An aspartate sits at the end of a strand on this target, a phage tail protein from the Terrabacteria group, holding a negative charge beside a patch of methionine and leucine side chains. The binder designed against this site was an 85-residue minibinder. The structures were computed, and every effect on binding described here was a judgement drawn from a model's assessment of the interface, never a measurement.

Target sequence, possibly one domain of the protein: MQHAVITELETSLAFDAEIDNPPSVKENFTTVFIDGNEVKRPDAVQHNGLINIVPQNPSSKIKSFIQNWASSRKKIRIMLDNGSTMYLLEGCYIRKMATENFSITIYYNSFKEA

Starting binder: MKKTILKINKKEMEIIYDGKTYTAKMDEEEGIDLLKIIYDNEGKEAGEMLLRKLNFLYEVYENNEEMSKILSKLIDKLKKYIEKQ

The two are predicted to dock like this:
């Protein structure tokens, strides 16, 4: 887990969190057989992904934001800054939420980084 | 290298640097003074990182006129400060 600040871009609402992995590009491989030999061939590059976010000492405003986002399943844009790199995550929605600590798993459709 | 996290909205800027939190109101003077302090204490590498993040934010907020104007002014003033060093 690493520390990051999460910002919802429309409202500029921000909170501190721990995240498991920053966004990354993923290479996929398909296994095929050529002349009886197993060969791994590059497939489409994946720009989407999942991030687990654990809010740190969230205010009631942040808790409400997360609850409303989870119930609406609205797709939003999120900024994520881990101190080394700033990321813009596009098409983000909550896959699941833990009600006891407001930890979330979010899907992002794509990202940019600086 | 020390990490710098930048939180900005139209009312305030917060910089988390080396585990310390610095806050300034988003009038032009307090905001740029905070950036100058970080540059002065940490040098050229920190200033370049701040400029990269500010430029990225400027792109992200391109359709928000209020935020774009604030970011543009901060970027211009920080560049000029760095050039004078």

In the starting model, the binder's first strand ran past the target's Val5 and Asp81, while its third helix lay over the target's Met79, Met86 and Leu88. Each mutant was built from, and compared with, the best design so far, called the parent. Residues belong to the binder unless marked as the target's.

## Mutant 1: position 53

Swapping Lys53 to Glu was predicted to make binding far worse. From the third helix, the lysine had formed a salt bridge with the target's Asp81, hydrogen-bonded to the backbone of its Gly83 and leaned against its Met86. With glutamate, the model could no longer place the binder reliably. An acid facing another acid probably replaced attraction with repulsion.

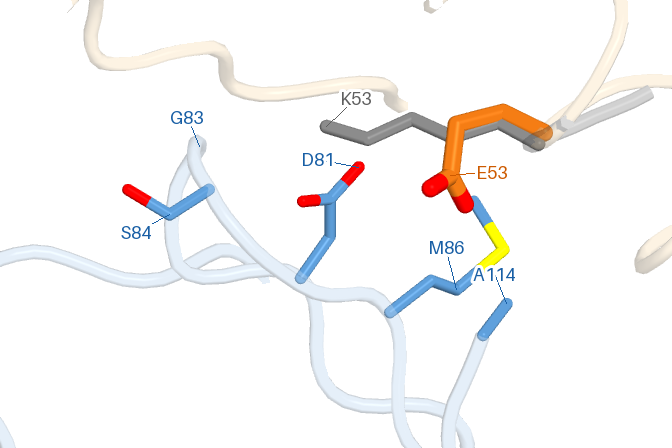
Lys53 to Glu, laid onto the parent's pose near the target's Asp81, Gly83 and Met86, with the old side chain gray, the new one orange and target residues blue. Dashes in these pictures mark polar contacts in a single prediction; the description keeps to bonds found in a majority of the models.

## Mutant 2: position 53 again

Lys53 to His was predicted to be very harmful, and again the binder's placement became uncertain. Histidine is shorter than lysine and mostly uncharged at neutral pH, so it probably could not maintain the salt bridge to the target's Asp81. Merely avoiding a negative charge did not seem to be enough.

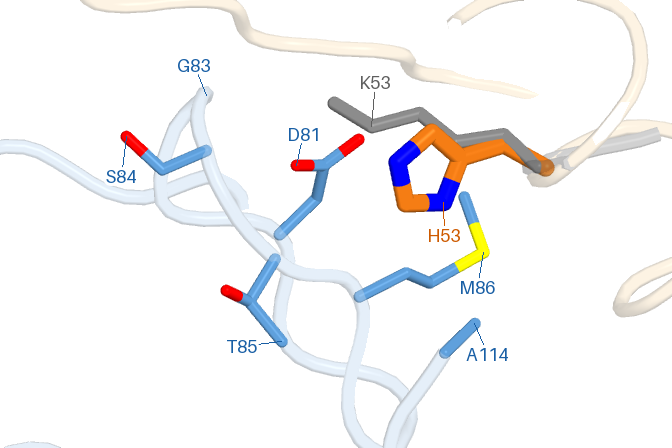
Lys53 to His, overlaid on the parent's pose beside the target's Asp81, Gly83 and Met86.

## Mutant 3: the second strand

With Ile16 to Tyr, the design was predicted to bind worse. The isoleucine had only grazed the target's Val5 and Asp16, and the larger tyrosine found no lasting contact. So small a change in contacts did not readily explain the result, and Ile16 stayed.

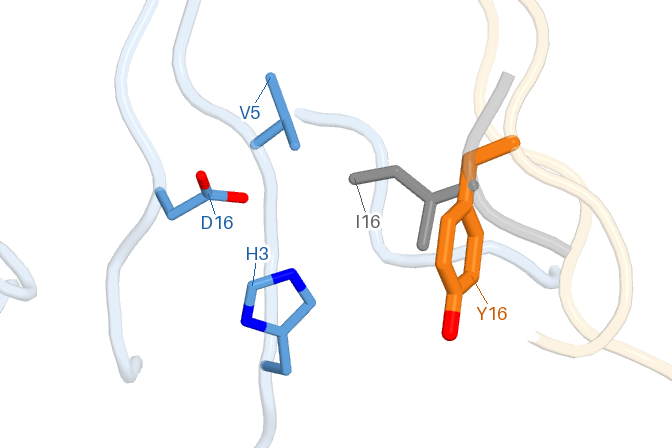
Ile16 to Tyr, with the target's His3, Val5 and Asp16.

## Mutant 4: the first strand

The Lys7 to Ala mutant was predicted to bind far better. Lysine had rested against the target's Val5 and Ala14, whereas alanine touched only the valine. The gains came nearby: Leu6 met the target's Met86, Asn9 met its Ala14, and Lys10 formed a backbone-to-backbone hydrogen bond with its Ser12, although Thr4 lost a similar bond to the target's Gly83.

Removing a long, charged side chain from a nonpolar spot may have let the strand settle more snugly. This mutant became the parent.

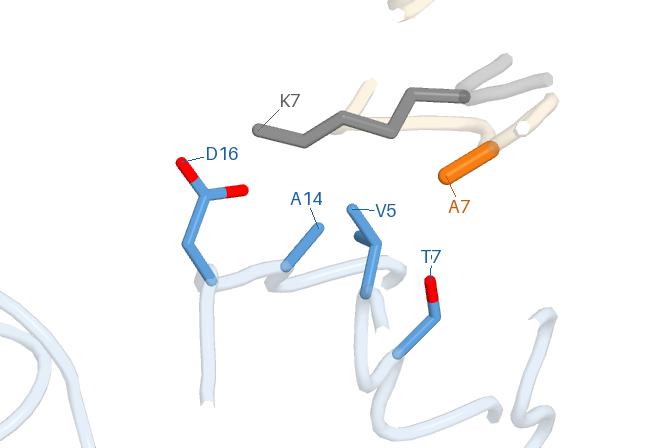
Lys7 to Ala, with the target's Val5, Thr7 and Ala14.

## Mutant 5: position 56

Phe56 to Leu was predicted to be harmful. The ring had spread from the third helix across the target's Met79, Met86, Tyr87, Leu88, Lys112, Glu113 and Ala114. Leucine kept most of this footprint but missed the tyrosine and glutamate.

Elsewhere, Glu59 gained a salt bridge to the target's Lys112 and Thr4 recovered its backbone bond, while Lys53 lost its hydrogen bond to the target's Gly83. In this parent, the reduced coverage may have outweighed the gains, and the swap was set aside.

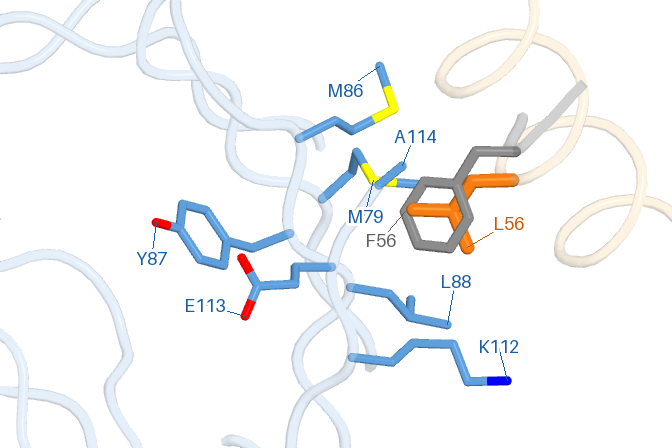
Phe56 to Leu, among the target's Met79, Met86, Tyr87, Leu88 and Lys112.

## Mutant 6: neighbouring strand positions

Leu6 to Arg, Ala7 to His and Ile8 to Val were together predicted to bind far worse. No dependable complex emerged. In the parent, Leu6 had made a backbone hydrogen bond to the target's Asp81 and touched its Met86, Ala7 had sat against its Val5, and Ile8 had been marginal. Larger polar side chains at positions 6 and 7 may have crowded the strand, but no one swap could be blamed.

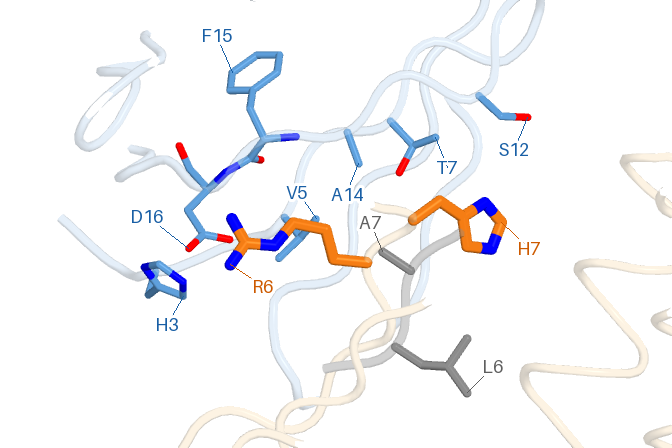
Leu6 to Arg and Ala7 to His, laid onto the parent's pose near the target's Val5, Thr7 and Ala14.

## Mutant 7: positions 6, 29 and 53

Combining Leu6 to Ser, Glu29 to Asp and Lys53 to Met was predicted to be very harmful. The model lost confidence in how the proteins met. Glu29, in the first helix, had made no regular contact, so suspicion fell on the others. Serine offered little nonpolar surface to the target's Met86, and methionine offered no charge to its Asp81.

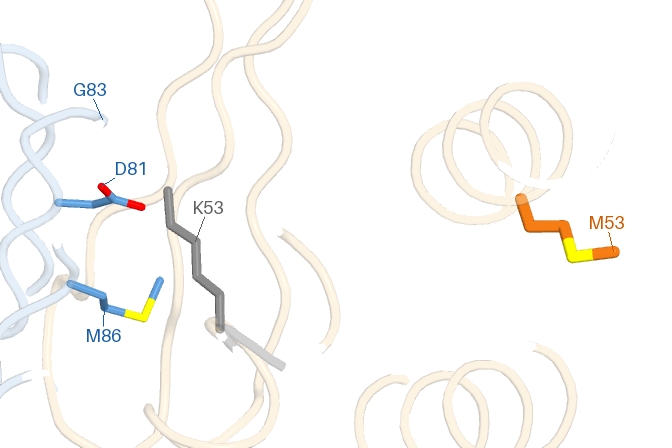
Lys53 to Met, shown on the parent's pose with the target's Asp81, Gly83 and Met86.

## Mutant 8: methionine alone

On its own, Lys53 to Met was also predicted to bind far worse, with no trustworthy placement. This swap was therefore sufficient for a loss like the previous one. Methionine resembles lysine's long hydrocarbon stem but lacks its charged tip, which suggested that the tip's bonds to the target's Asp81 and Gly83 mattered more than nonpolar contact alone.

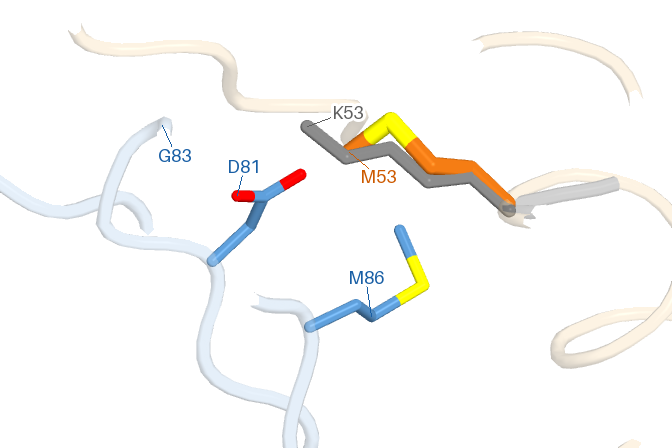
The single Lys53 to Met swap, laid onto the parent's pose by the target's Asp81, Gly83 and Met86.

## Mutant 9: loops and helix

The mutant carrying Lys3 to Arg, Lys10 to Glu and Lys53 to Ser was predicted to bind much worse. Its position on the target was unresolved. Lys3 had only brushed the target's Asn82 and Ser84, while Lys10 had bonded through its backbone to the target's Ser12 and lain near the like charge of the target's Lys61. Losing the Lys53 salt bridge was the likeliest cause, given the single swaps there, though the loop swaps could not be judged separately.

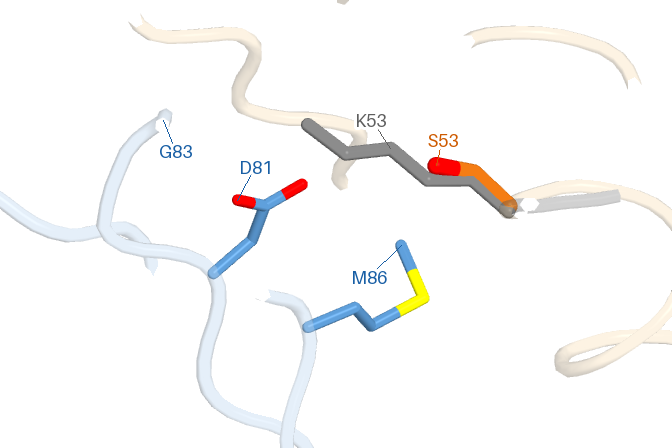
Lys53 to Ser, overlaid on the parent's pose near the target's Asp81, Gly83 and Met86.

## Mutant 10: positions 10, 39 and 56

Lys10 to Asp, Tyr39 to Val and Phe56 to Leu were jointly predicted to be helpful. Asp10 held no persistent contact, but the swap removed a positive charge from near the target's Lys61. Position 39, in the second helix, had no regular contact before or after. Leu56 again covered less than phenylalanine, and again the Glu59 salt bridge and the Thr4 backbone bond appeared. Ala7 and Asn9 lost their contacts, and Lys53 lost its bond to the target's Gly83.

Since Leu56 alone had been predicted to harm this same parent, the gain presumably depended on one or both companions. Relief of charge repulsion was plausible but unproven. All three swaps were carried forward.

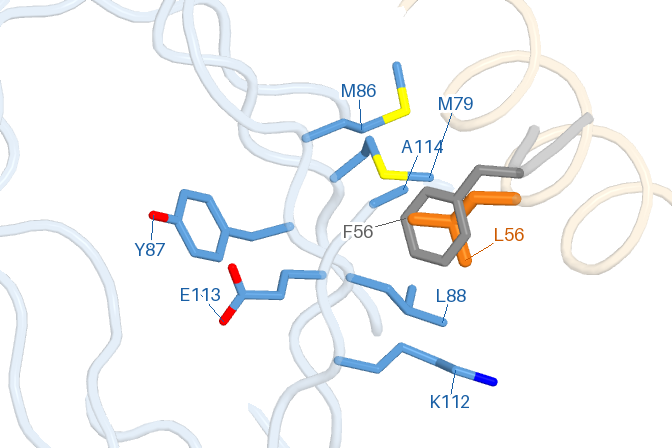
Phe56 to Leu, with the target's Met79, Met86, Leu88, Lys112 and Ala114.

## Mutant 11: positions 6, 52 and 59

With Leu6 to Tyr, Arg52 to Asn and Glu59 to Gln, binding was predicted to be far worse. The model found no convincing arrangement. Tyrosine added bulk where leucine had met the target's Met86, asparagine shortened a side chain that had reached its Ala114, and glutamine removed the charge paired with its Lys112. Any of these could have contributed.

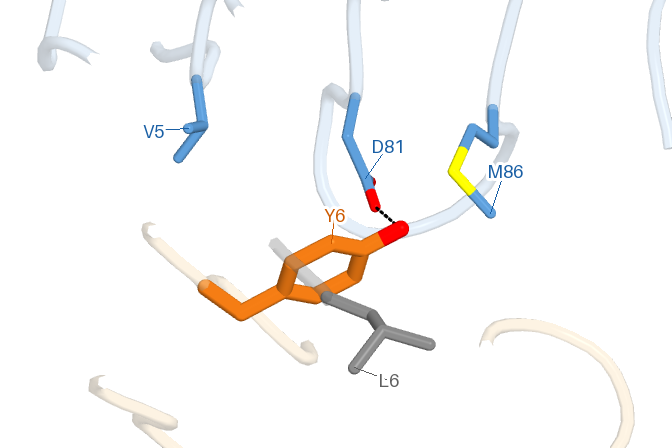
Leu6 to Tyr, with the target's Val5, Asp81 and Met86.

## Mutant 12: position 6

Leu6 to Ile was predicted to bind worse. The backbone hydrogen bond to the target's Asp81 survived, and Lys53 regained its bond to the target's Gly83, but position 6 no longer touched the target's Met86. Isoleucine branches closer to the backbone than leucine, so shape probably mattered even between equally sized nonpolar residues. Leu6 was retained.

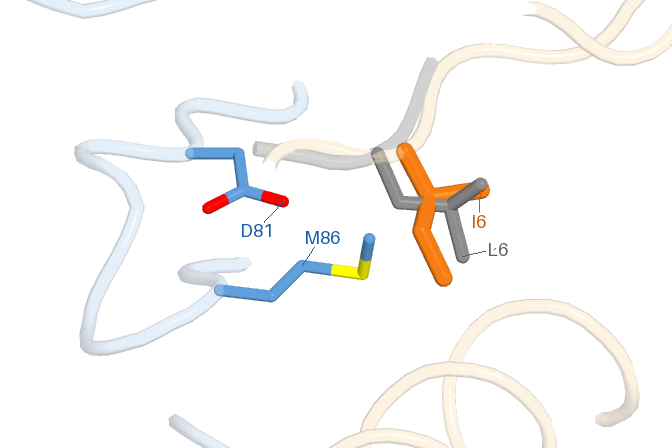
Leu6 to Ile, beside the target's Asp81 and Met86.

## Mutant 13: the fourth helix

Lys80 to Glu was predicted to be harmless, leaving binding about the same. Neither side chain engaged the target, which probably explained why this charge reversal mattered so little. The parent was kept.

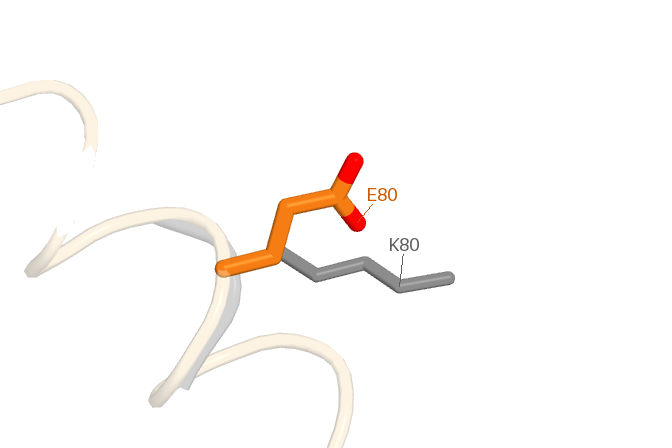
Lys80 to Glu, with no target residue close enough to be drawn.

## Mutant 14: position 56 again

Changing Leu56 to Gln was predicted to be very harmful. Leucine had nestled among the target's Met79, Met86, Leu88, Lys112 and Ala114, and with glutamine the binder had no well-defined position. Burying an amide on this largely nonpolar patch would probably cost it hydrogen bonds to water without replacing them.

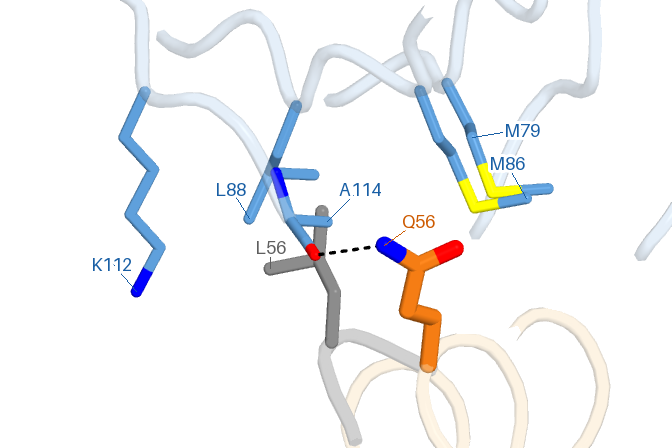
Leu56 to Gln, among the target's Met79, Met86, Leu88, Lys112 and Ala114.

## Mutant 15: position 59

The Glu59 to Val mutant was predicted to bind far worse and could not be placed with confidence. Valine could not form the salt bridge to the target's Lys112, and it also suits helices less well than glutamate. The bridge had appeared alongside Leu56, and this parent may have come to rely on it.

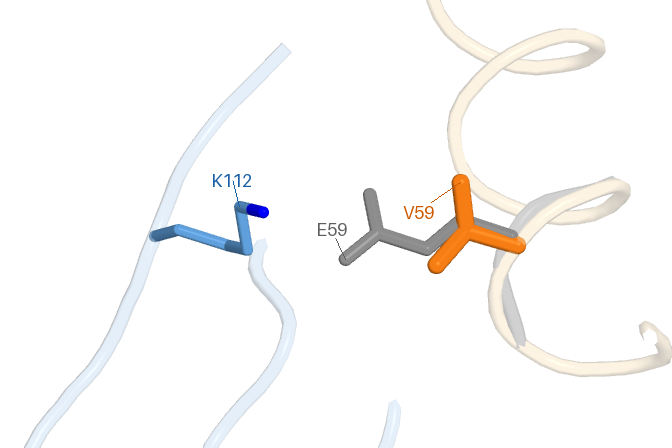
Glu59 to Val, laid onto the parent's pose next to the target's Lys112.

## Mutant 16: positions 6, 49 and 53

Leu6 to Ile, Met49 to Asn and Lys53 to Arg together were predicted to be very harmful. Here the complex remained well defined. Arg53 kept the salt bridge to the target's Asp81 and bonded to its Gly83, position 49 still skimmed its Ser84, and Val60 gained a backbone hydrogen bond to its Arg77.

However, Ile6 again missed the target's Met86, and Leu56 lost the target's Met79. Weaker nonpolar packing may have contributed, but the contacts did not fully explain so large a drop, and arginine's own effect remained unknown.

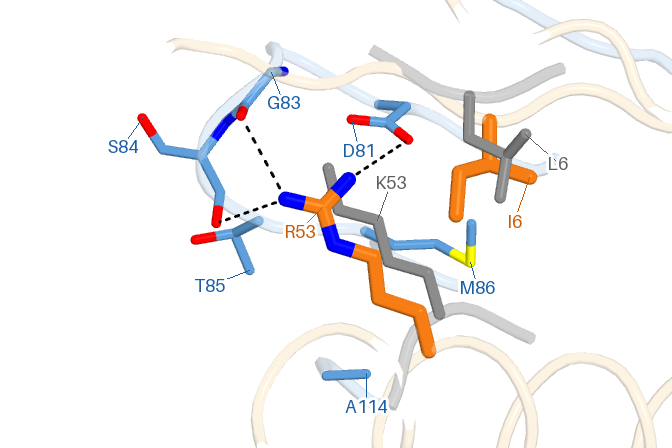
Lys53 to Arg and Leu6 to Ile, with the target's Asp81, Gly83 and Met86.

## Mutant 17: positions 8, 11 and 27

The design with Ile8 to Val, Lys11 to His and Asp27 to Val was predicted to bind better. Ile8 had scarcely reached the target's Ser12, whereas Val8 made a backbone hydrogen bond to its Thr7. In the following loop, His11 touched and hydrogen-bonded to the target's Ser12, where lysine had made no lasting contact. Position 27, in the first helix, stayed out of the interface.

Lys3 and Asn9 also gained hydrogen bonds, to the target's Ser84 and Ala14 respectively, while Thr4 lost its backbone bond and Leu56 lost touch with the target's Met79 and Lys112. A better-seated strand and loop probably explained the gain, though no single swap could take the credit. All three were kept.

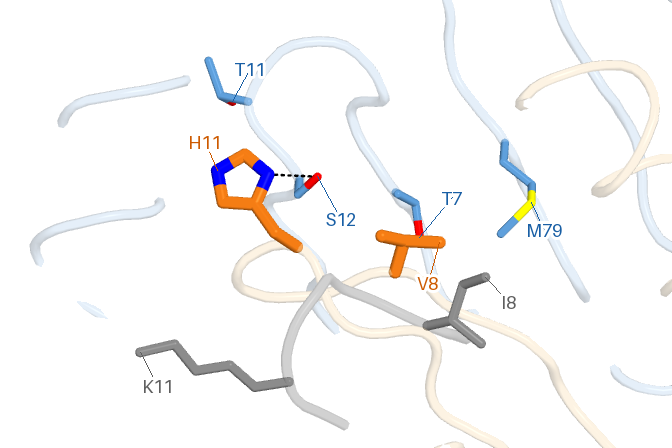
Ile8 to Val and Lys11 to His, with the target's Thr7, Thr11 and Ser12.

## The resulting design

Mutant 17 was the best design overall, with a confidently modelled interface, and was predicted to bind far better than the start. It carried Ala7, Val8, Asp10, His11, Val27, Val39 and Leu56.

Final binder: MKKTILAVNDHEMEIIYDGKTYTAKMVEEEGIDLLKIIVDNEGKEAGEMLLRKLNLLYEVYENNEEMSKILSKLIDKLKKYIEKQ

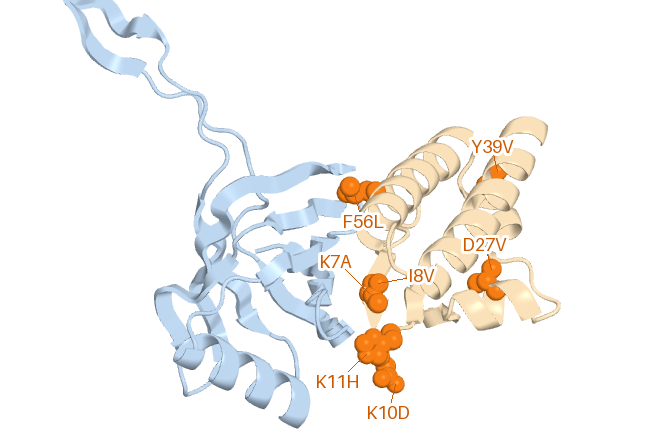
The whole final complex, with the target pale blue, the binder pale orange and side chains that differ from the start as orange spheres.

## What this target wanted

The predictions favored a binder that engaged the target's Asp81 through both the backbone at position 6 and a lysine at position 53. Acidic or uncharged replacements for that lysine were strongly disfavored, and arginine was never tested alone.

On the third helix, they favored a nonpolar residue at position 56 over the target's Met86 and Leu88. Phenylalanine did better than leucine in a direct comparison, leucine served in the final combination, and glutamine was one to avoid. With Leu56 present, they also favored keeping Glu59 opposite the target's Lys112. Leu57 and Val60 completed the modelled nonpolar face, although neither was varied.

Along the first strand, where the unvaried Ile5 lay against the target's Val5, the predictions favored leucine over isoleucine at position 6 and a small alanine over lysine at position 7. With less certainty, because these swaps came in groups, they favored Val8 and His11 near the target's Thr7 and Ser12, and avoiding a positive charge at position 10 near the target's Lys61.